Antibody recognition of an acidic, helical face on an anti-sigma factor antagonist

The most distinctive feature of this site was a tryptophan on a helix, a broad aromatic surface set beside a row of acidic side chains. It belonged to an anti-sigma factor antagonist from Spirochaetota, and the binder was an antibody Fv. Structures and outcomes alike were computed, never measured, so every gain or loss below is an estimate.

Target sequence: MEYHIEERKDVIIIYCQERLDINSSWSLEEEVMEKIDKNFKYFVFEFTNTQYISSSGIRVIVSTHNKLKSRGGALYLANPSDSVRVILKLVELEGILNIVDSLETALNAINEKRK
Starting Fv, heavy then light chain: VH: DVQLQESGPSLVKPSQTLSLTCSVTGDSITSSSWSWIRKFPGNRLEYMGFVDEWGDTYYNPSLKSRISITRDTSKNQYYLDLNSVTTEDTATYYCANYRKYYWGQGTLVTVSA VL: DIVLTQSPATLSVTPGNSVSLSCRASQSVNKFLHWYQQKSHESPRLLIKYASELESGIPSRFSGSGSGTDFTLSINSVETEDFGMYFCQQSAQPSTTFGGGTKLEIK

Computed backbone of the complex, before any changes:
Amino acid sequence: MEYHIEERKDVIIIYCQERLDINSSWSLEEEVMEKIDKNFKYFVFEFTNTQYISSSGIRVIVSTHNKLKSRGGALYLANPSDSVRVILKLVELEGILNIVDSLETALNAINEKRK
Amino acid sequence: DVQLQESGPSLVKPSQTLSLTCSVTGDSITSSSWSWIRKFPGNRLEYMGFVDEWGDTYYNPSLKSRISITRDTSKNQYYLDLNSVTTEDTATYYCANYRKYYWGQGTLVTVSA
Amino acid sequence: DIVLTQSPATLSVTPGNSVSLSCRASQSVNKFLHWYQQKSHESPRLLIKYASELESGIPSRFSGSGSGTDFTLSINSVETEDFGMYFCQQSAQPSTTFGGGTKLEIK
Repeated sequence: MEYHIEERKDVIIIYCQERLDINSSWSLEEEVMEKIDKNFKYFVFEFTNTQYISSSGIRVIVSTHNKLKSRGGALYLANPSDSVRVILKLVELEGILNIVDSLETALNAINEKRK
Repeated sequence: DVQLQESGPSLVKPSQTLSLTCSVTGDSITSSSWSWIRKFPGNRLEYMGFVDEWGDTYYNPSLKSRISITRDTSKNQYYLDLNSVTTEDTATYYCANYRKYYWGQGTLVTVSA
Repeated sequence: DIVLTQSPATLSVTPGNSVSLSCRASQSVNKFLHWYQQKSHESPRLLIKYASELESGIPSRFSGSGSGTDFTLSINSVETEDFGMYFCQQSAQPSTTFGGGTKLEIK
């Protein structure tokens, strides 16, 4: 129901809530910024349970993507639902963001990027 | 380094609009969120609101009917307008990065007849 | 709004002694509580972010602890440059708020 965070070595995995509304998006951004301050550069937003993303959620995703890219890292979006994919396609972000169909695909991609 | 500098009048009459400018150097105002904060006599701090990197704003509910925060990306400036001021609005006004890592020097604005 | 209550309002201390300042939130702010110092005629300066993370350039005699609703700023062996106002601030909600402050003064 609530989000939770898993740290695997140098990767932060955030298991997002069912809805990324204004309050949950604010919380997501605060968690991201705290981890960036601790020099984490690799993040996965796990969307298995996420069915809705507001405009606030989109802004946090884009901001996180850009901030990590500028620091030589990456953000991956894992397991987006059909409804989330439609939203990302509608705002023309599907080709820009790193969207993958599993957490393991995200972790593998991060491992290859570090080489 | 990011630097912020407030400018505007130091004296405003009651019922008028207080208008301040924050000039930002060392970073683009479209790359972060930028806020206004004020400190009353007696050392109480009040967060007023912010403008984000998309140009959207959030305002403290206590000020919502009177406050406007805008920006001009070509000048790398953002602005505070506070309408219908009273002597209760006398304070030192600060512009600040949303994360509060960078603050301006502050500007004292006195509201007096 | 989340109300942050700081205590004491004023704390008198002899340099060299250690002090603790309290900030209590009206509801959980998780770890999203930050501490600022403000000396006379200066802008606020960030000391501690996310409850316990020391900001770069801040002396190690400053430390923060707590989570949820109860937070403490500790100053080990207070120095004369430490006197001034101390504020806590929460960022757990878009409606961010500050505490009322604690004045640290020479005894």

Prefixes H: and L: mark the binder's chains, numbered sequentially; residues without a prefix belong to the target. The tryptophan was Trp26. Near it lay Glu29, Glu30, Glu31, Glu34 and Asp37, with Met33 among them, while Arg59, Val62, Ser63 and Lys67 formed a second helical patch. In the starting model, H:Phe50, H:Tyr98 and L:Pro94 packed against Trp26, L:Ser91 hydrogen-bonded to Glu30, L:Lys31 and L:Lys49 paired with Glu34 and Asp37, and H:Asp52 and H:Asp56 paired with Arg59. Each mutant was compared with the current lead, the best design so far.

1. The first replacement was H:Tyr98 to Arg, in CDR-H3. It was predicted to improve binding, and the mutant became the current lead. H:Tyr98 had packed on Trp26; H:Arg98 kept that packing and added a salt bridge with Glu29. The likely reason is charge: a cationic side chain suits an acidic helix better than a neutral phenol.

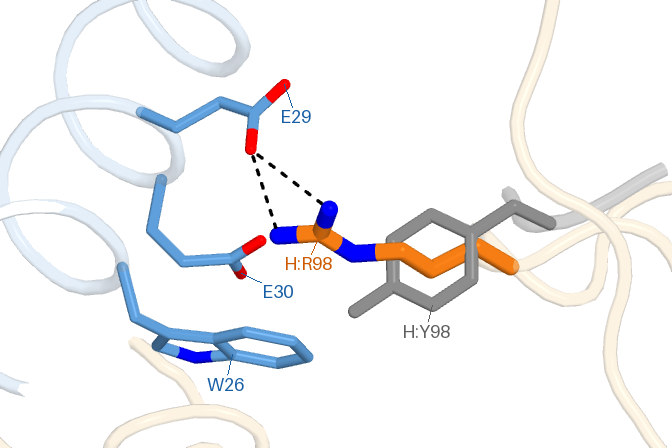
Close-up of H:Tyr98 to Arg beside Trp26, Glu29 and Glu30, with the old side chain gray, the new one orange and the target's residues blue. In every panel, a dashed line is a polar contact in that particular model; the text counts only contacts that most of the models share.

2. The next mutant carried H:Ser33 to His, in CDR-H1. The predicted effect was neutral, so the lead stayed as it was. H:Ser33 had made no steady contact, and H:His33 came only marginally within reach of Trp26 and Glu29. Elsewhere, the hydrogen bond from H:Tyr101 to Asp37 was lost. So weak a new contact probably had little to offer.

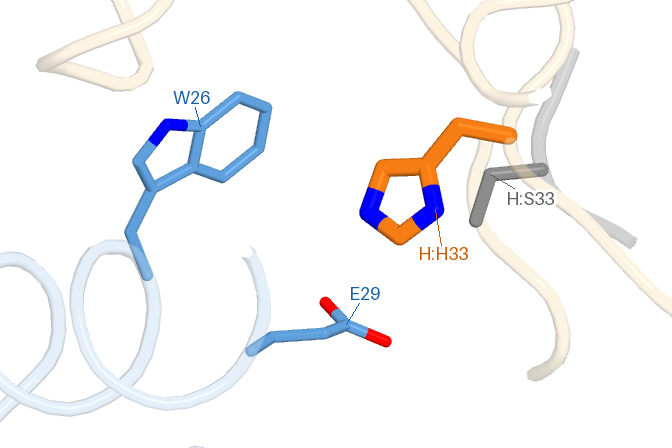
Close-up of H:Ser33 to His with Trp26 and Glu29.

3. In CDR-H3, H:Arg99 was replaced by Trp. By the model, the mutant was about as likely to bind as the lead, which was retained. H:Arg99 had formed a salt bridge with Glu30 and packed on Met33. H:Trp99 gave up the ion pair but packed across Glu29, Glu30 and Met33. The broader aromatic contact may have roughly repaid the lost charge pairing.

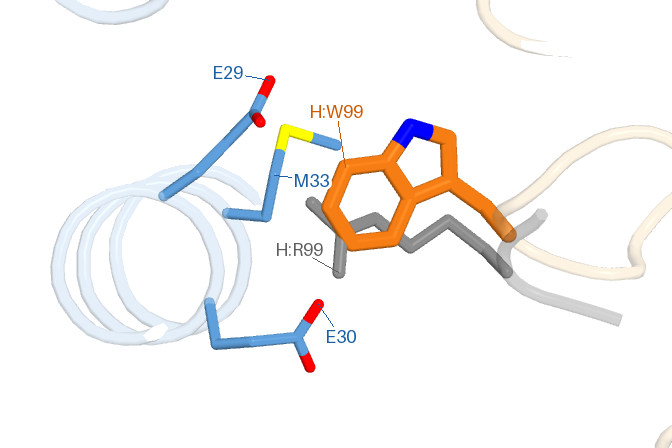
Close-up of H:Arg99 to Trp with Glu29, Glu30 and Met33.

4. Two replacements came together: H:Trp54 to Ala in CDR-H2 and L:Gln93 to Met in CDR-L3. The pair was predicted to impair binding and was not carried forward. H:Trp54 had packed on Arg59 and Val62; H:Ala54 touched only Arg59. L:93 stayed at the fringe of Trp26 with either side chain. Loss of nonpolar surface at H:54 is a plausible cause, though the pair was not separated.

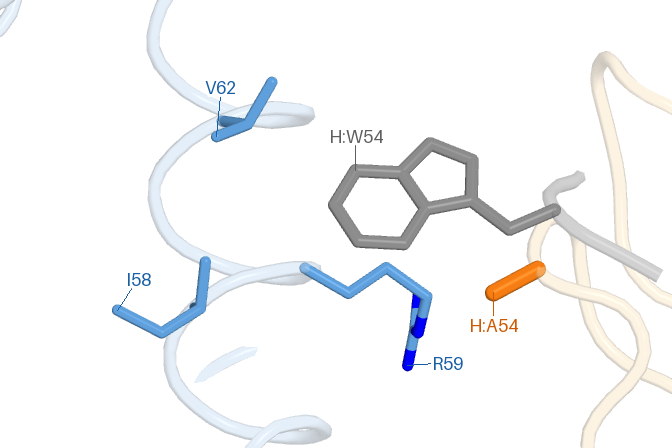
Close-up of H:Trp54 to Ala with Ile58, Arg59 and Val62.

5. This mutant combined H:Asp56 to Tyr in CDR-H2 with L:Ser91 to Lys in CDR-L3. A large predicted loss followed, and the lead was unchanged. H:Asp56 had packed on Arg59 and formed a salt bridge with it; H:Tyr56 kept only the packing. L:Ser91 had hydrogen-bonded to Glu30, while its backbone bonded to Trp26; with Lys, only the backbone bond remained. H:Trp54 also left Arg59 and Val62 for Asn66. Losing an acid opposite Arg59 may have contributed, but the two replacements cannot be ranked.

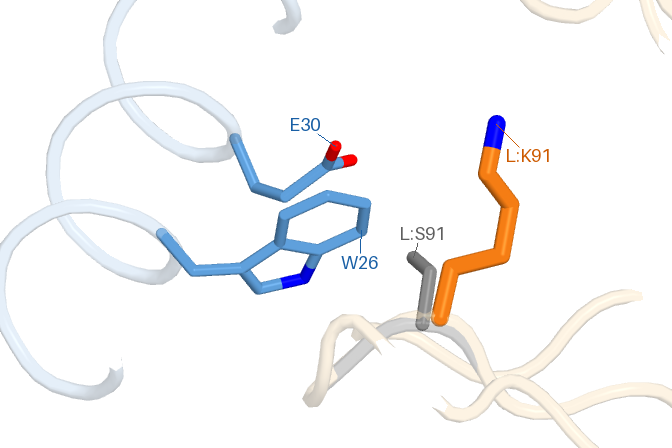
Close-up of L:Ser91 to Lys with Trp26 and Glu30.

6. Two neighbors in CDR-H2 changed at once, H:Glu53 to Asp and H:Trp54 to Phe. Together they were expected to enhance affinity, and both were carried forward in a new lead. H:Glu53 had bridged to Lys67 but sat close to Glu29, a like charge. H:Asp53 instead formed a salt bridge with Arg59 and a hydrogen bond to Ser63. H:Phe54 preserved the packing on Arg59 and Val62. Relief from the like charge may have helped, although the share owed to each replacement is unknown.

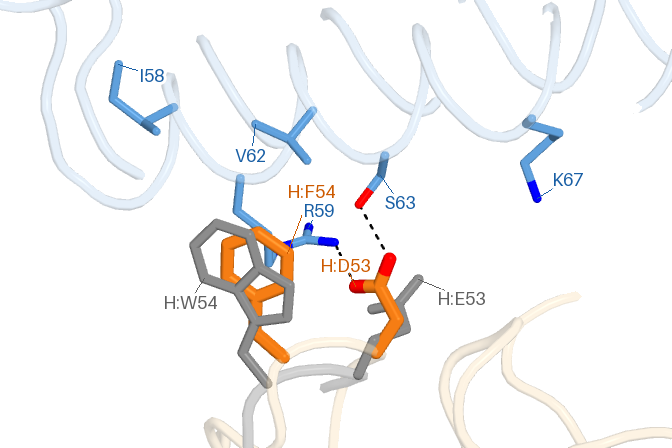
Close-up of H:Trp54 to Phe and H:Glu53 to Asp with Ile58, Arg59, Val62, Ser63 and Lys67.

7. Four replacements were made in one mutant: H:Phe50 to Ala and H:Asp53 to Arg in CDR-H2, H:Arg98 to Lys in CDR-H3, and L:Glu53 to Gln in CDR-L2. It was predicted to destabilize the complex severely, and the lead stood. In that lead, H:Phe50 packed on Trp26, H:Asp53 engaged Arg59 and Ser63, H:Arg98 packed on Trp26 and paired with Glu29 and Glu30, and L:Glu53 bridged to Lys38 while lying near Glu34. The mutant's placement could not be modelled reliably, so its new contacts are unknown. Removing an aromatic ring and setting Arg toward Arg59 are both plausible faults.

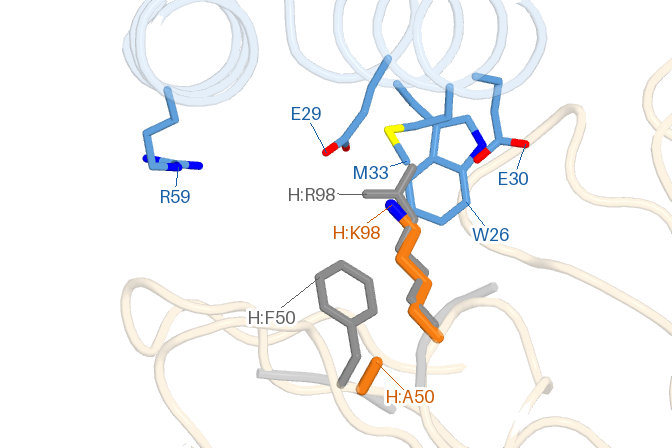
Close-up of H:Arg98 to Lys and H:Phe50 to Ala with Trp26, Glu29, Glu30, Met33 and Arg59.

8. Another fourfold mutant joined H:Asp52 to Gln in CDR-H2 with L:Glu53 to Gln in CDR-L2 and L:Ser91 to Trp and L:Ala92 to Ile in CDR-L3. It was less likely to bind than the lead, by the model, and was set aside. H:Gln52 still packed on Arg59 but lost the salt bridge. L:Gln53 exchanged its Lys38 contacts for a hydrogen bond to Glu34. L:Trp91 packed on Trp26 but lost the hydrogen bond to Glu30, and L:Ile92 remained peripheral. Neutral Gln cannot replace the charge of Asp opposite Arg59, which may explain part of the loss.

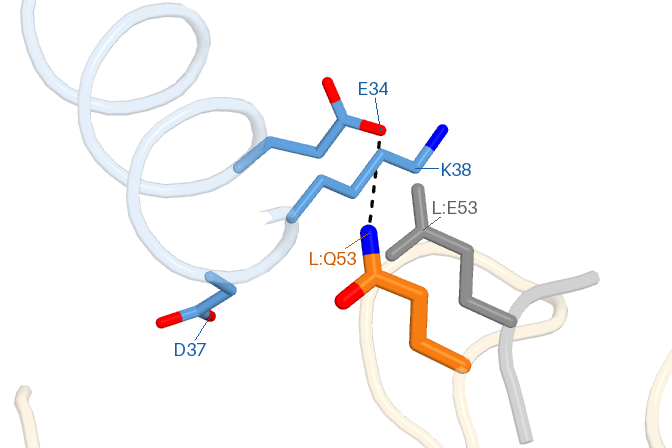
Close-up of L:Glu53 to Gln with Glu34, Asp37 and Lys38.

9. The light chain then received L:Tyr50 to Phe in CDR-L2 and L:Pro94 to Phe in CDR-L3. The result was a predicted loss, with no change of lead. L:Tyr50 had packed on Glu34 and hydrogen-bonded to its backbone; L:Phe50 packed on Glu30 and Glu34 without that bond. L:Phe94 kept Trp26 and added Ile22 and a backbone hydrogen bond to Asn23. Meanwhile L:Lys31 lost its contacts with Glu34. Phe has no hydroxyl to restore the bond at L:50, a possible factor that the added packing did not offset.

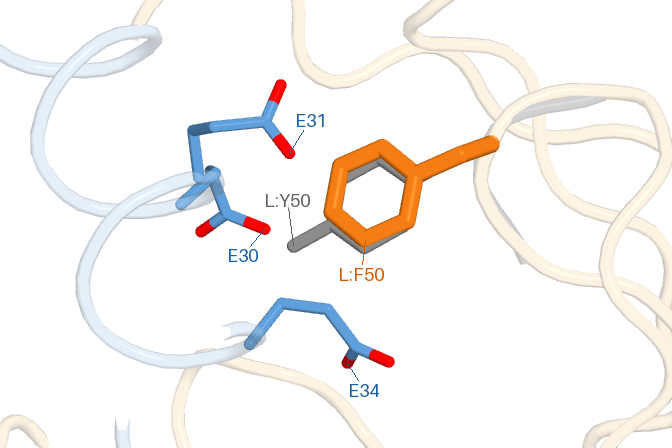
Close-up of L:Tyr50 to Phe with Glu30, Glu31 and Glu34, the old binder laid onto the new pose.

10. Here H:Asp53 to Asn in CDR-H2 was paired with L:Phe32 to Asp in CDR-L1. Affinity was expected to fall sharply, and neither replacement was kept. H:Asp53 had paired with Arg59 and bonded to Ser63, while L:Phe32 had packed on Glu30 and Glu31. No dependable placement emerged for the mutant. An acid at L:32 would probably be repelled by those glutamates, and Asn would lack the charge to pair with Arg59.

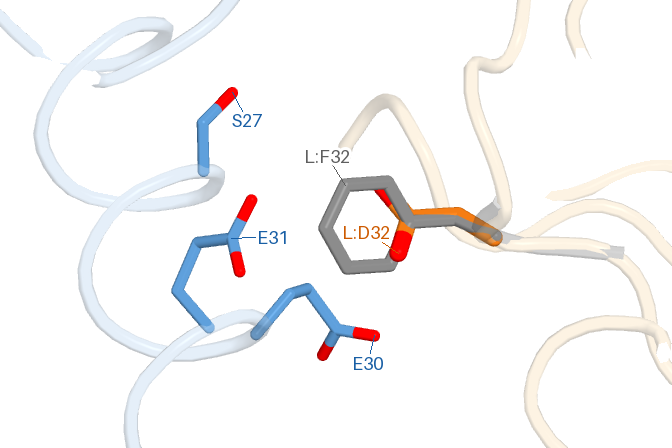
Close-up of L:Phe32 to Asp with Ser27, Glu30 and Glu31, the variant laid onto the earlier design's pose.

11. A single conservative replacement, H:Ile29 to Val, was made in CDR-H1. It was predicted to leave binding essentially unchanged, and the lead was kept. Neither side chain made a steady contact with the target. Both are nonpolar and similar in size, which fits the result.

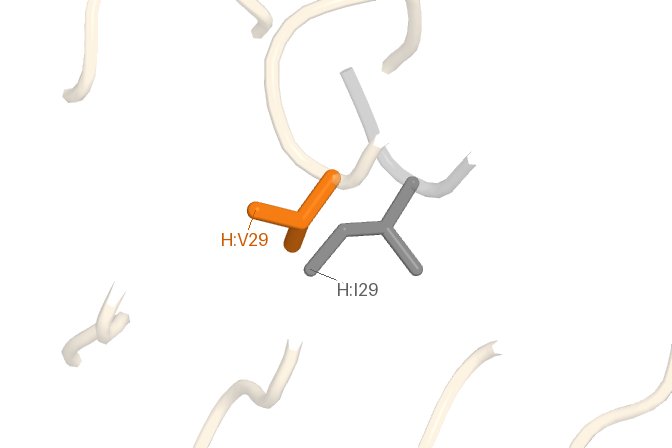
Close-up of H:Ile29 to Val, with no target residue close enough to be drawn.

12. The next mutant held H:Asp53 to Trp and H:Phe54 to Tyr in CDR-H2, plus L:Ala92 to Tyr and L:Gln93 to Gly in CDR-L3. The model put it far below the lead in expected affinity, and it was dropped. H:Trp53 packed on Met33, Ser63 and Lys67 but lost the salt bridge with Arg59. H:Tyr54 moved from Arg59 and Val62 to Ser63 and Asn66. L:Tyr92 gained contacts with Ser27, L:Gly93 stayed marginal, and H:Arg98 no longer packed on Trp26. New contacts were plentiful, yet perhaps could not make up for the lost charge pairing with Arg59.

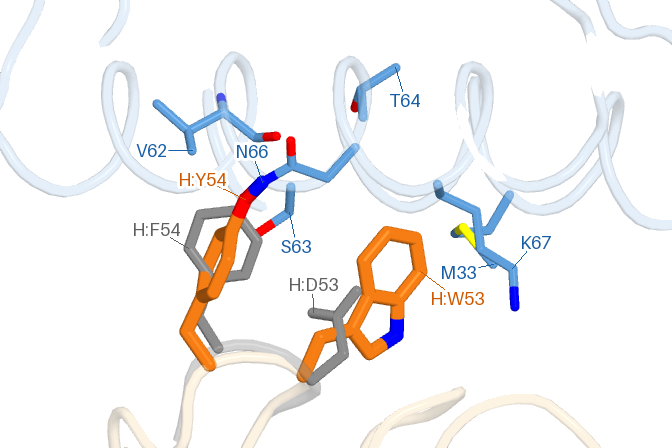
Close-up of H:Phe54 to Tyr and H:Asp53 to Trp with Met33, Val62, Ser63, Thr64, Asn66 and Lys67, the old binder laid onto the new pose.

13. H:Arg99 to Val in CDR-H3 was joined by L:Ser91 to Ala in CDR-L3. The predicted loss was large, and the lead did not change. In the lead, H:Arg99 packed on Met33 and bridged to Asp37, while L:Ser91 bonded to Glu30. The mutant had no reliable modelled placement. Val can supply neither the charge of Arg nor the surface of an aromatic, and Ala lacks the hydroxyl of Ser; either deficit could matter.

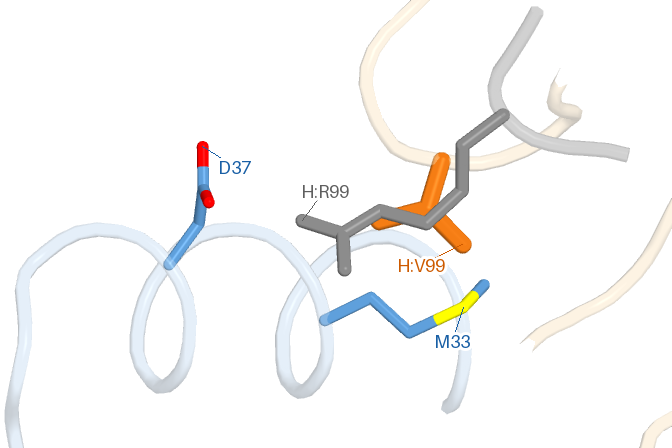
Close-up of H:Arg99 to Val with Met33 and Asp37.

14. Two replacements followed, H:Tyr101 to His in CDR-H3 and L:Glu53 to Gln in CDR-L2. Together they were predicted to make no appreciable difference, and the lead was retained. H:Tyr101 had hydrogen-bonded to Asp37; H:His101 made no steady contact. L:Gln53 gave up the salt bridge with Lys38, kept packing on it, and bonded to Glu34. Removing a negative charge near Glu34 may have balanced the losses.

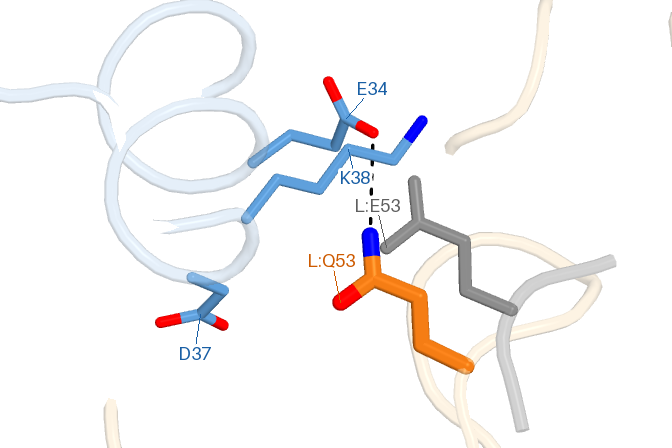
Close-up of L:Glu53 to Gln with Glu34, Asp37 and Lys38.

15. H:Phe54 to Tyr in CDR-H2 was combined with L:Lys31 to Asn in CDR-L1. The complex was predicted to be strongly destabilized, so neither was adopted. H:Tyr54 kept Arg59 but lost Val62. L:Lys31 had paired with Glu31 and Glu34; L:Asn31 managed only a hydrogen bond to Glu34. The loss of positive charge beside two glutamates is a reasonable suspect, with the polar hydroxyl near Val62 another.

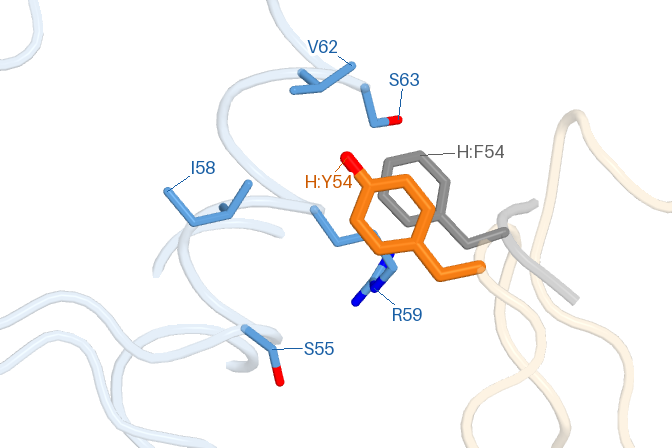
Close-up of H:Phe54 to Tyr with Ser55, Ile58, Arg59, Val62 and Ser63.

16. Two light-chain aromatics were replaced, L:Phe32 to Gly in CDR-L1 and L:Tyr50 to Asp in CDR-L2. The mutant was much less likely to bind, by the model, and the lead held. L:Phe32 had covered Glu30 and Glu31; L:Tyr50 had packed on Glu34 and bonded to its backbone. Again the new placement was too uncertain to read contacts from. Gly offers no side-chain surface, and Asp adds negative charge near Glu34, so both changes look unfavorable.

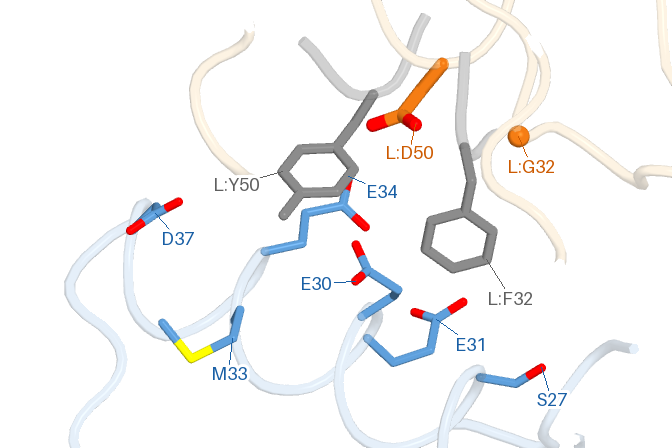
Close-up of L:Tyr50 to Asp and L:Phe32 to Gly with Ser27, Glu30, Glu31, Met33, Glu34 and Asp37.

17. Four replacements came together: H:Ser32 to Asp in CDR-H1, H:Arg99 to Trp in CDR-H3, L:Glu53 to Thr in CDR-L2 and L:Thr96 to Ser in CDR-L3. This mutant showed a predicted gain, and all four entered the new lead. H:Trp99 exchanged packing on Met33 and a salt bridge with Asp37 for packing on Glu29, Glu30 and Met33. L:Thr53 retained only slight contact with Asp37 and Lys38, while H:Asp32 and L:Ser96 made no steady contact. L:Asn30 gained a hydrogen bond to Glu31, and L:Tyr50 now packed on Asp37. Less negative charge at L:53 may have helped, but the gain belongs to the set; H:Arg99 to Trp alone had been neutral in an earlier lead.

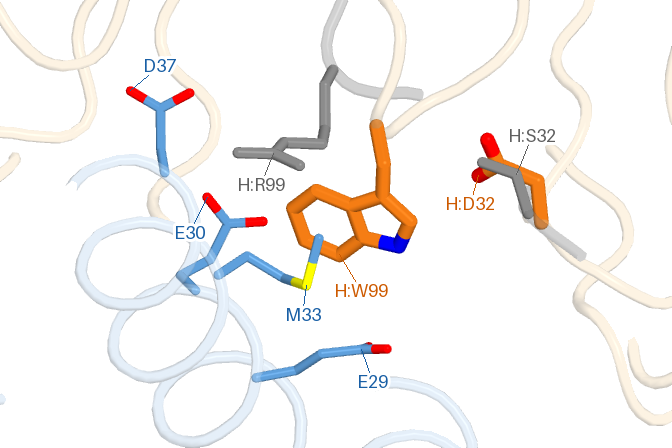
Close-up of H:Arg99 to Trp and H:Ser32 to Asp with Glu29, Glu30, Met33 and Asp37.

18. H:Ser33 to His in CDR-H1 was made together with H:Tyr101 to Phe in CDR-H3. The pair was predicted to improve binding and was carried forward. H:His33 packed on Trp26 and hydrogen-bonded to Arg59, where H:Ser33 had made no steady contact. H:101 was out of contact before and after. H:Asp52 and H:Asp53 lost packing on Arg59, and H:Arg98 lost its bridge to Glu29. An aromatic, polar side chain plausibly suited the space between Trp26 and Arg59, though the same replacement alone had been neutral in an earlier lead.

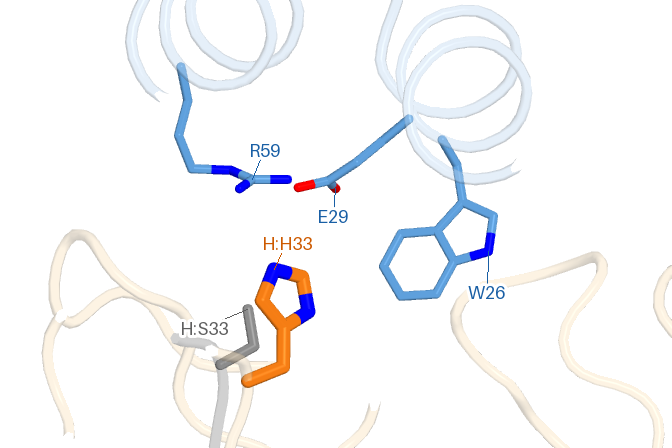
Close-up of H:Ser33 to His with Trp26, Glu29 and Arg59.

The mutant from trial 18 was the best overall, ranked far above the starting design by prediction.

Final Fv, heavy then light chain: VH: DVQLQESGPSLVKPSQTLSLTCSVTGDSITSDHWSWIRKFPGNRLEYMGFVDDFGDTYYNPSLKSRISITRDTSKNQYYLDLNSVTTEDTATYYCANRWKFYWGQGTLVTVSA VL: DIVLTQSPATLSVTPGNSVSLSCRASQSVNKFLHWYQQKSHESPRLLIKYASTLESGIPSRFSGSGSGTDFTLSINSVETEDFGMYFCQQSAQPSSTFGGGTKLEIK

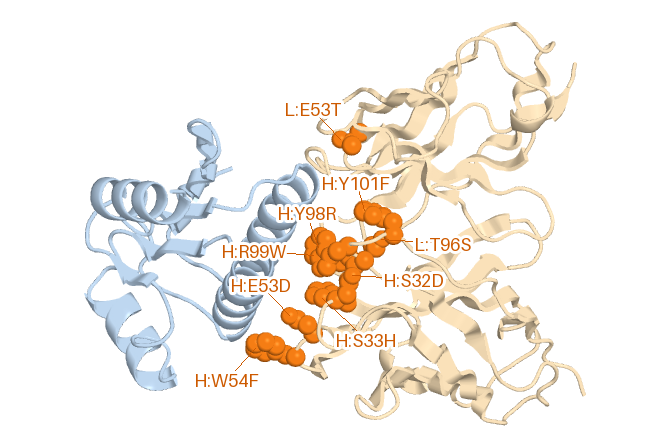
The whole final complex, target pale blue and binder pale orange, with the side chains that differ from the start as orange spheres.

What this target wants from a binder, as far as the predictions go, is aromatic surface around Trp26, positive charge along the acidic helix, and negative charge opposite Arg59.

Around Trp26, the predictions favor Phe at H:50, Arg at H:98 and Pro at L:94, with His at H:33 useful in the final setting. Only the gain from Arg at H:98 was seen in isolation. At L:91 a small hydroxyl side chain is favored: Lys, Trp and Ala all appeared in weaker mutants and lacked the bond to Glu30, though never as lone replacements.

Along the acidic helix, Lys at L:31 and L:49 supplies charge, the latter untested by replacement. Phe at L:32 and Tyr at L:50 supply aromatic cover, and acids there are best avoided. At H:99, Trp or Arg appears workable, whereas Val came with a large loss. L:53 tolerates neutral side chains.

Opposite Arg59, Asp is favored at H:52 and H:53; Arg, Asn and Trp at H:53 all accompanied large losses. Phe suits H:54 beside Val62, while Ala and Tyr fared worse in company with other changes. H:29 and H:101 seem permissive and are poor places to seek gains. Since most replacements arrived in groups, these preferences are best held as working hypotheses until single replacements, and then experiments, test them.